How do you get a small protein to hold a surface where tyrosine rings sit among lysines, arginines and carboxylates? Rings offer somewhere to pack, but polar groups are comfortable in water, and a binder that covers them generally has to replace the hydrogen bonds it takes away. That is the problem posed by this mostly helical site on a tetratricopeptide repeat-containing protein from Bacteroidales.

Here is the target: MMEKKSYDDLYDALEHCKVDSEEEFELYKEMVAICEDGIKDFRDDLEDDGARGFMPLEVDHYAAPMDNLSRIYMKRGEHDKALHLLEQVMPMYRILEIFEKKYTYQRCYALKAMAECLDKLGRDNMAILCKYELKHLQQEVLESRENAGSCFK

And here is our starting minibinder, 68 residues long: MSPEQKKVIEGLRDQIEKSDIDEEVFERLQAEIEAAEEEGEINYNMAIKLIQELDAAAKRSHARRKGL

In silico complex, binder last:
Amino acid sequence: MMEKKSYDDLYDALEHCKVDSEEEFELYKEMVAICEDGIKDFRDDLEDDGARGFMPLEVDHYAAPMDNLSRIYMKRGEHDKALHLLEQVMPMYRILEIFEKKYTYQRCYALKAMAECLDKLGRDNMAILCKYELKHLQQEVLESRENAGSCFK
Amino acid sequence: MSPEQKKVIEGLRDQIEKSDIDEEVFERLQAEIEAAEEEGEINYNMAIKLIQELDAAAKRSHARRKGL
Repeated sequence: MMEKKSYDDLYDALEHCKVDSEEEFELYKEMVAICEDGIKDFRDDLEDDGARGFMPLEVDHYAAPMDNLSRIYMKRGEHDKALHLLEQVMPMYRILEIFEKKYTYQRCYALKAMAECLDKLGRDNMAILCKYELKHLQQEVLESRENAGSCFK
Repeated sequence: MSPEQKKVIEGLRDQIEKSDIDEEVFERLQAEIEAAEEEGEINYNMAIKLIQELDAAAKRSHARRKGL
């Protein structure tokens, strides 16, 4: 019996889409639907401290489509839908950053997007909290660049 | 990836590679990458990758300046 399109099939199709096309939007929605189903099963693993530390590729596999779809929703003015995805994504990027510091940039841009969504939705207090966290994270990134080569004192 | 997106990416990478990157240059290039994504010239995944490349290049520029 033939199976539905896999995540990998959707990812391959996505690589041939034009940026901001309707095809891109529909593919990301299909990918996110798969990820949301997978997250229900994966949630138990995330709550197990031991298991959570050993699945970085699977976490990125779920986070990236949600993050990308949130940006499409933002460009379409659907800030409530974008925020819903970003709220799911933020814990994933916090976990990923433990393993690879490059995910600090994903966290920064997710926080910036969350703050924008919250501002558009009139949730100023929550937007301020996101901006506060973002400011501290950006300072850490800046200090990382300024300290490059410091071990050669 | 479309030929148009590829051309934008190559242009941004050339600037990253050829620039001596201080804080002012970093902010300008970051803003250019962000604008390219906002305008739909590159997708969000590529914008993040370019920011990470910019960060690495800035670290190399900073280390080079300290060596002087």

Every structure and outcome I describe is computed, and none has been confirmed by experiment.

At the start, the binder's third helix supplies much of the interface. Its Tyr44 lies against the target's Asp67, Asn68, Arg71 and Tyr109, and its Ile48 and Ile51 also pack against Tyr109. Further along, binder Gln52 meets target Lys102 and Gln106, while binder Asp55, Lys59 and His62 gather around target Arg145. The second helix adds contacts with the target's Lys75, Tyr109, Lys112 and Arg145. We compare each candidate with the baseline, the best design so far, which for now is this starting sequence.

Carrying I42H and K59I, the binder is predicted to attach far less firmly. In the baseline, its Ile42 only grazes target Val19, whereas its Lys59 hydrogen-bonds to target Ser144 and lies along Ser144, Arg145 and Ala148. Isoleucine's side chain cannot make that bond, which may matter, but the candidate has no reliable placement in which to check.

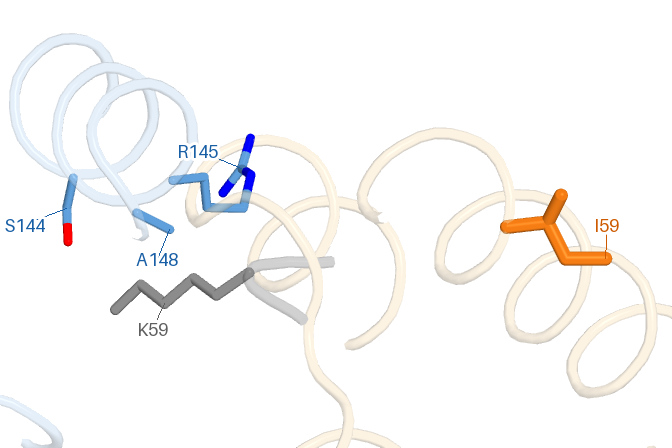
K59I laid onto the baseline pose, with the old side chain gray, the new one orange, and target Ser144, Arg145 and Ala148 blue. Dashes in these pictures mark polar contacts in a single prediction; the text counts only contacts that most of the models share.

For the candidate with F26Q and I51S, we'd expect much weaker binding than the baseline's. The binder's Phe26 rests on target Arg145, and its Ile51 on target Tyr105 and Tyr109. Both mutations trade a hydrophobic side chain for a polar one, plausibly removing useful packing, and no convincing complex emerges.

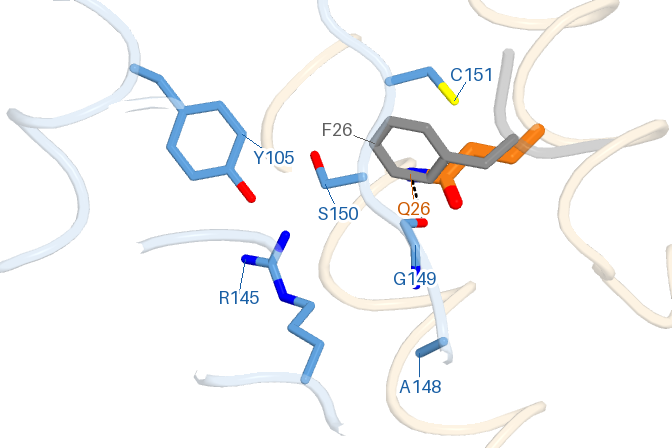
F26Q, with target Tyr105, Arg145 and the stretch from Ala148 to Cys151.

With E37I and K59I, predicted affinity falls far below the baseline's. Isoleucine can supply neither binder Glu37's salt bridge to target Lys75 nor binder Lys59's hydrogen bond to target Ser144. Where this candidate sits is uncertain. K59I is a recurring suspect, but we haven't seen it alone.

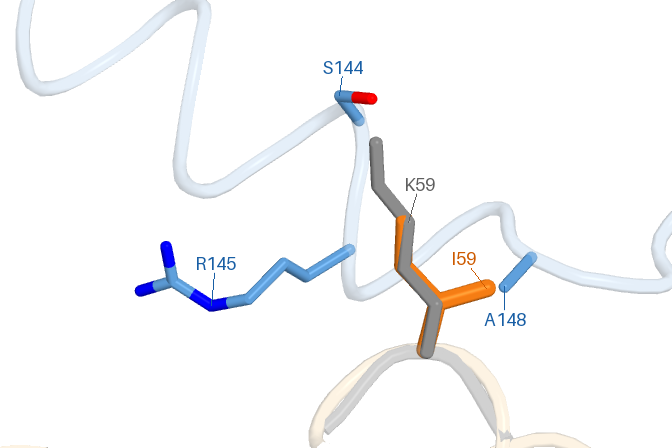
K59I superimposed on the baseline pose, beside target Ser144, Arg145 and Ala148.

The sequence containing Q30R and I51Y is modelled as binding far more loosely. Binder Arg30 loses glutamine's hydrogen bond to target Tyr109, and binder Tyr51 packs against that ring but no longer against target Tyr105. The binder's Glu34 also lets go of Tyr109. Perhaps the larger side chains crowd this patch, at a cost that new contacts elsewhere don't repay.

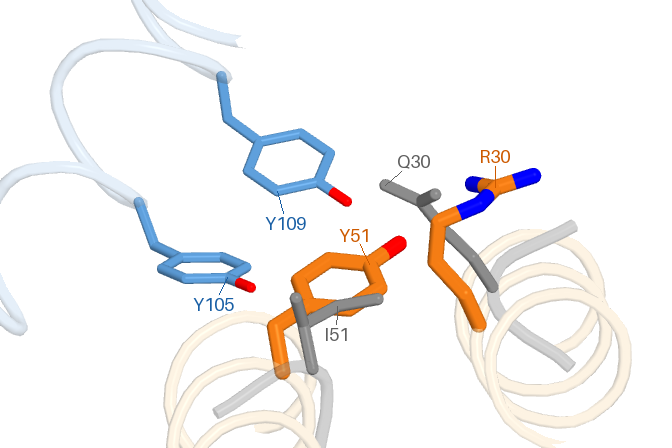
I51Y and Q30R, with target Tyr105 and Tyr109.

Now make the mutations D55L and A58Y, and the predicted hold is much looser. Binder Asp55 hydrogen-bonds to target Tyr105 and pairs with the charge of target Arg145, and leucine can do neither. Tyrosine adds bulk where binder Ala58 just brushes that arginine. Either could be responsible, and we have no trustworthy pose to inspect.

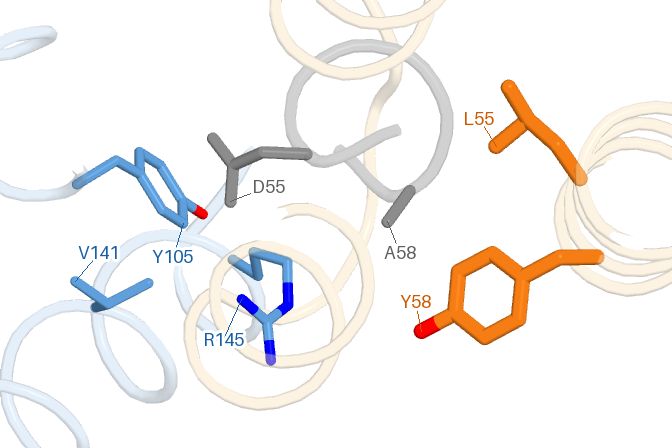
D55L and A58Y laid onto the baseline pose, with target Tyr105, Val141 and Arg145.

Carrying E34S and I51T, the binder is expected to attach much less firmly. Its Ser34 hardly reaches target Tyr109, giving up glutamate's packing and hydrogen bond there, along with the salt bridge to target Lys112. Binder Thr51 still touches target Tyr105 and Tyr109, and even hydrogen-bonds to the latter. Apparently that doesn't compensate for shrinking both side chains.

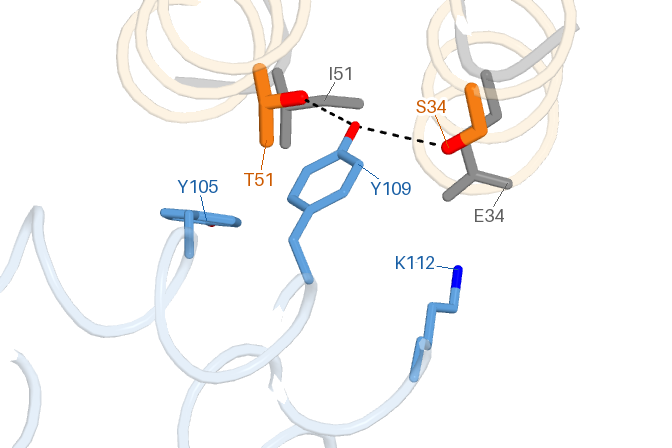
I51T and E34S, with target Tyr105, Tyr109 and Lys112.

For E37R with I48Y, we'd expect binding far weaker than the baseline's. Arginine puts a positive charge where binder Glu37 pairs with target Lys75, and tyrosine puts a broad ring where binder Ile48 fits against target Gln106 and Tyr109. Repulsion and crowding are reasonable guesses, though this candidate can't be placed with confidence.

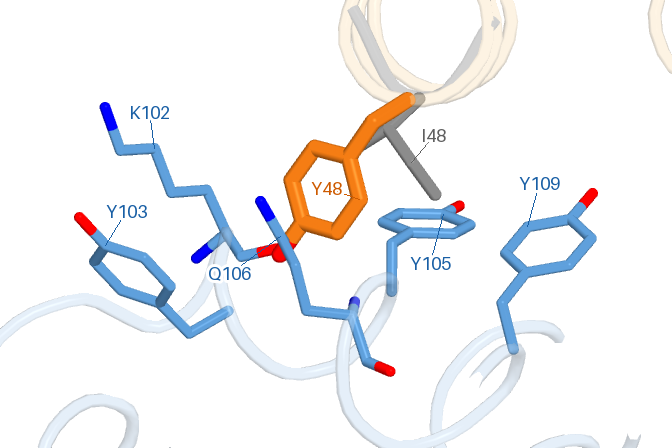
I48Y overlaid on the baseline pose, near target Lys102, Tyr105, Gln106 and Tyr109.

The candidate with N43S and Q52H has higher predicted affinity than the baseline. Binder Ser43 eases away from target Val19, while binder His52 keeps glutamine's hydrogen bonds to target Gln106 and the Lys102 backbone. Elsewhere, target Arg145 switches its salt bridge from binder Asp55 to binder Glu23, binder Phe26 gains packing against target Tyr105, and binder Tyr44 leaves target Tyr109. The stiffer histidine may help the helices settle differently, but we can't separate its effect from the serine's. Both mutations go into the baseline.

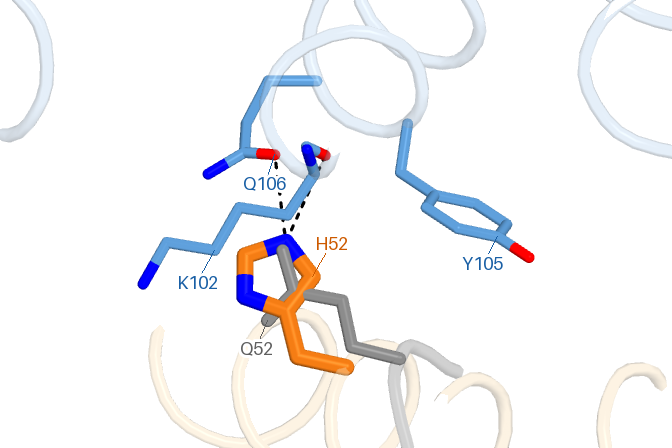
Q52H, with target Lys102, Tyr105 and Gln106.

The sequence containing G40E and I42T is predicted to bind far more loosely. Both positions lie in a binder loop that only skims the target around Val19, so the old contacts explain little, and no dependable new pose appears. Losing a flexible glycine and a hydrophobic isoleucine might disturb the loop itself.

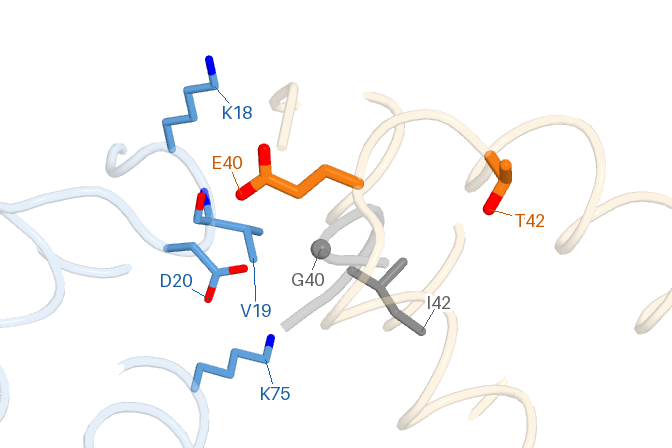
G40E and I42T laid onto the baseline pose, with target Lys18, Val19, Asp20 and Lys75.

Take F26Y and N45K, and the computed hold becomes much looser. Binder Tyr26 adds hydrogen bonds to target Tyr105 and Arg145, and binder Lys45 adds one to target Tyr11. However, the ring at position 26 stops packing against Tyr105, and binder Glu23 comes off target Leu142. New hydrogen bonds must pay for the water they displace, and these may not cover the lost packing as well.

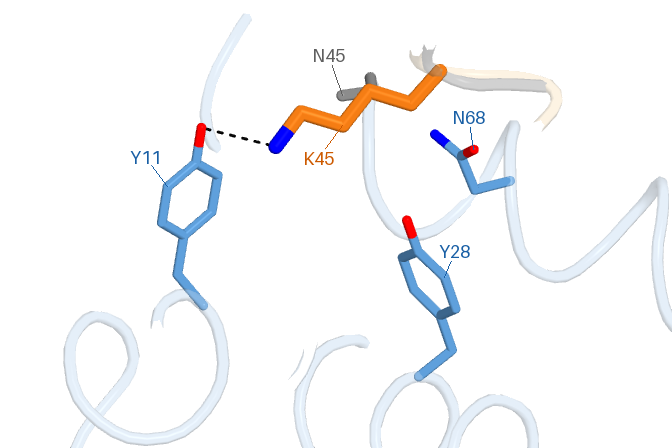
N45K, with target Tyr11, Tyr28 and Asn68.

Carrying F26L and E37H, the binder is predicted to attach less firmly. Its Leu26 still meets target Arg145 but misses Tyr105, and its His37 touches target Lys75 without the salt bridge. Arg145 also returns from binder Glu23 to binder Asp55. Lost aromatic packing or altered charge pairing could account for the decline.

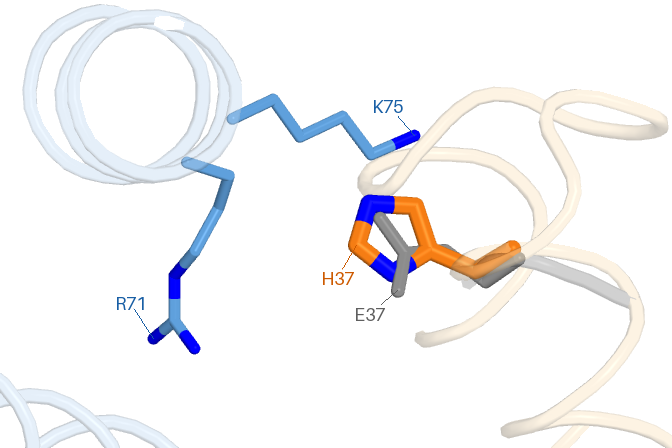
E37H, with target Arg71 and Lys75.

For the E23R and D55S candidate, we'd expect much weaker binding. Binder Arg23 abandons target Leu142 and Arg145 for Phe152, binder Ser55 loses the hydrogen bond to target Tyr105, and the whole binder shifts. A likely reading is that removing both carboxylates near Arg145, while adding a positive charge, leaves that arginine poorly matched.

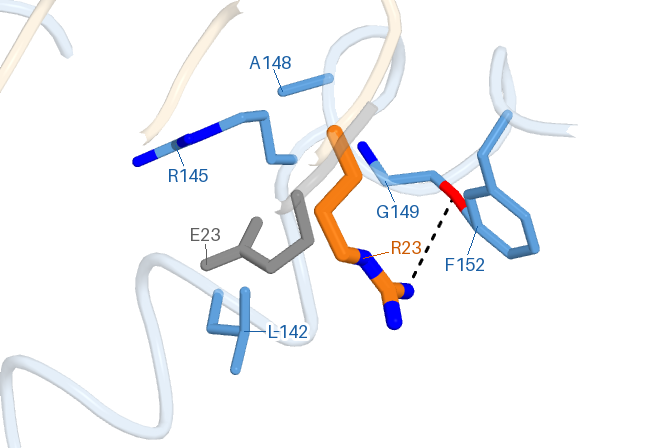
E23R, with target Leu142, Arg145, Ala148, Gly149 and Phe152.

With G40E and K59M, predicted affinity is lower than the baseline's. Binder Glu40 gains a salt bridge to target Lys75, but presses against the like charge of target Asp20. Binder Met59 keeps contact with target Ala148 while losing Arg145 and the hydrogen bond to Ser144. Those costs seem to outweigh the new bridge.

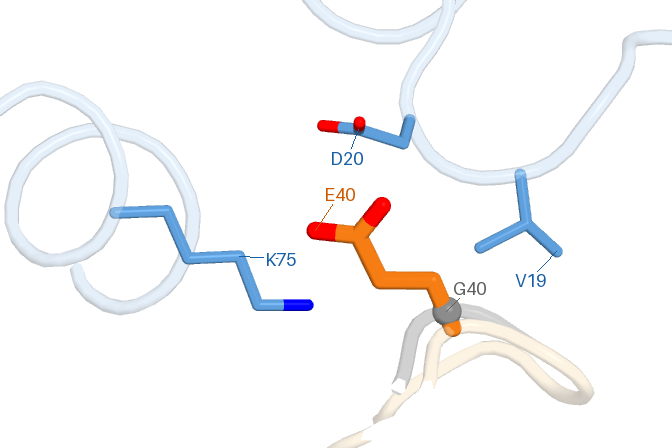
G40E, with target Val19, Asp20 and Lys75.

The sequence containing Q5M and K66M is modelled as binding about as tightly as the baseline. Binder Met5 leans on target Val19 just as glutamine does, and binder Met66 gives up only a glancing contact with target Ala148. Binder His62 picks up packing against target Arg145, to no evident benefit, and we keep neither mutation.

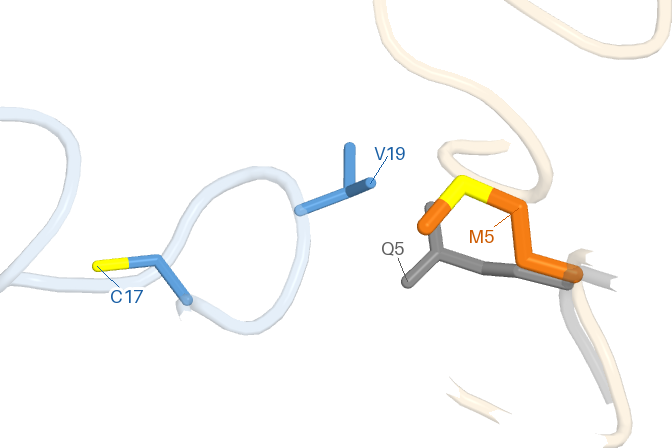
Q5M, with target Cys17 and Val19.

Introduce E38L and K66S, and the predicted hold is neither noticeably tighter nor looser. Binder position 38 remains at the fringe of target Lys75, and position 66 exchanges a faint touch on target Ala148 for one on Gly149. Such marginal contacts probably contribute little. The baseline stays.

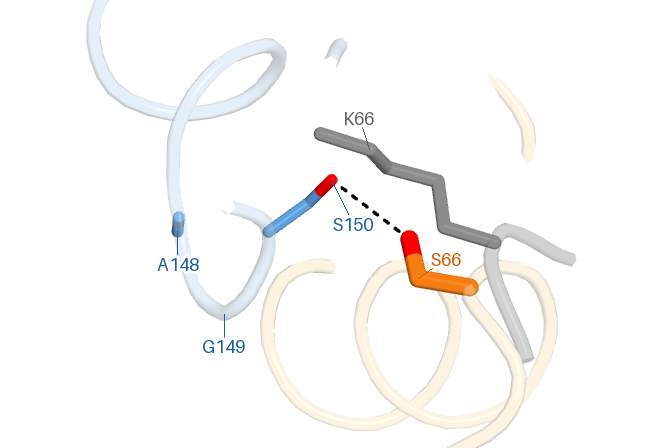
K66S, with target Ala148, Gly149 and Ser150.

Carrying Q5K and H52Y, the binder is expected to attach less firmly. Its Lys5 still rests against target Val19. Its Tyr52 keeps a hydrogen bond to target Gln106 and adds packing against Tyr105, but loses the bond to the target's Lys102 backbone. Glutamine and histidine both make that bond, so its loss is a plausible cause, though the new charge at position 5 may contribute.

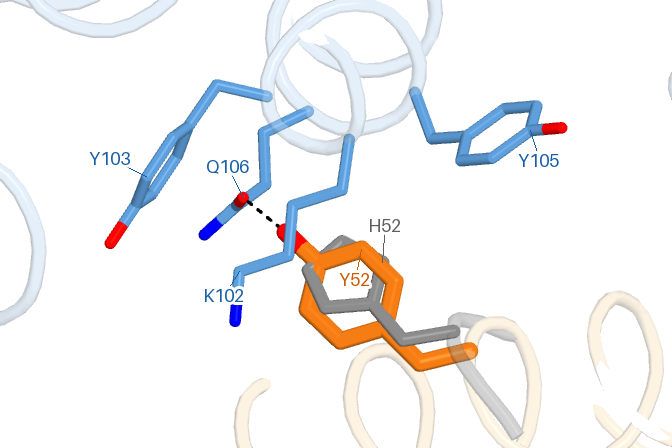
H52Y, with target Lys102, Tyr103, Tyr105 and Gln106.

For A58S with H62T, we'd expect stronger binding than the baseline's. Binder Ser58, like alanine, only brushes target Arg145. Binder Thr62 hydrogen-bonds to the target backbone at Arg145, where histidine uses Glu146, and stays against Ala148. The binder's Lys66 now takes up the Glu146 backbone, and its Lys59 packs against target Ser144. The smaller threonine may give these neighbours room, although neither mutation is tested alone. We carry both forward.

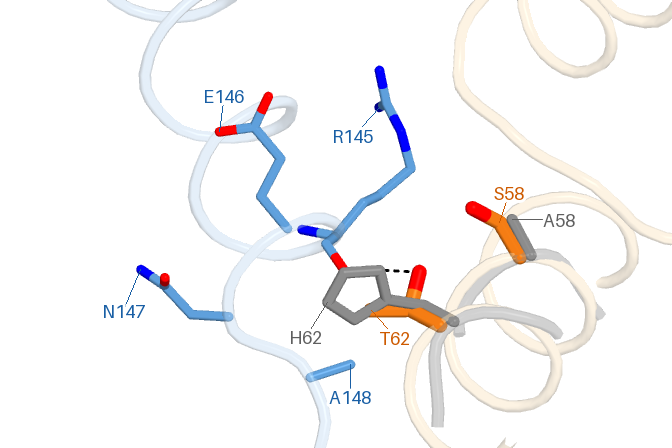
H62T and A58S, with target Arg145, Glu146, Asn147 and Ala148.

The candidate with K7A and E38R has a predicted affinity similar to this new baseline's. Binder position 7 makes no lasting target contact either way, and position 38 scarcely reaches target Lys75, which may be why reversing its charge is tolerated. Neither mutation is retained.

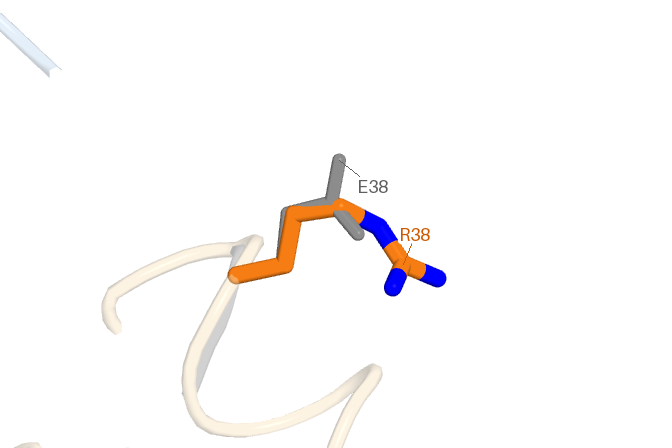
E38R, with no target residue near enough to be drawn.

The sequence containing S2T and A63L is predicted to bind with roughly unchanged tightness. Binder position 2 has no persistent partner before or after, and binder Leu63, despite its added bulk, only skims target Ala148 and Gly149. We leave the baseline as it is.

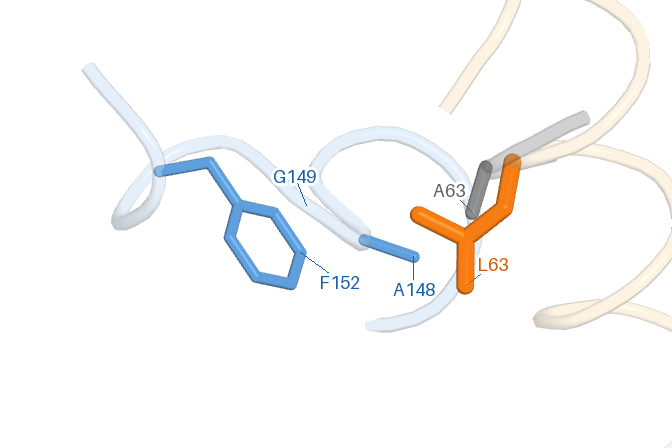
A63L, with target Ala148, Gly149 and Phe152.

So the best design overall carries N43S, Q52H, A58S and H62T. It is predicted to bind far better than the start, with a confidently modelled interface.

Here is its sequence: MSPEQKKVIEGLRDQIEKSDIDEEVFERLQAEIEAAEEEGEISYNMAIKLIHELDAASKRSTARRKGL

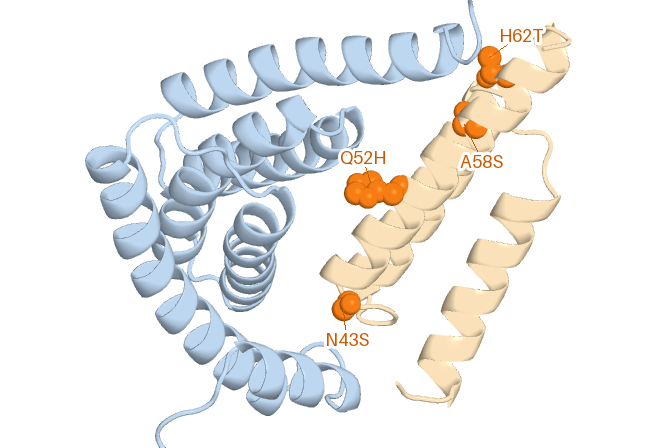
The whole final complex, with the target pale blue, the binder pale orange, and side chains that differ from the start as orange spheres.

What, then, does this target want? Since the mutations come in pairs, what I say about any single position is an inference. At the centre, the predictions favor hydrophobic side chains of fitting size against the target's Tyr105 and Tyr109: phenylalanine at binder position 26 and isoleucines at 48 and 51. Around these they favor polar partners, with binder Gln30 and Glu34 hydrogen-bonding to Tyr109 and binder Asp55 to Tyr105. They also favor glutamates at binder positions 23 and 37, facing target Arg145 and Lys75 respectively. Binder Tyr44 covers target Asp67, Asn68 and Arg71, though no candidate tests it.

Along the third helix, the predictions favor side chains that can hydrogen-bond to the target's backbone, with binder His52 reaching Lys102 and binder Thr62 reaching Arg145. These arrive together with the serines at binder positions 43 and 58. Lysine suits binder position 59, where it can both lie along the target and bond to its Ser144.

The changes they disfavor include shrinking or enlarging the central hydrophobic residues, putting positive charge in place of the binder's salt-bridging glutamates, making position 59 nonpolar, and altering the binder's loop at Gly40 or Ile42. Peripheral binder positions such as 2, 7, 38 and 63 tolerate the substitutions tried, with no predicted gain. Above all, the predictions favor keeping the packing on the target's tyrosines intact and fitting the polar contacts around it.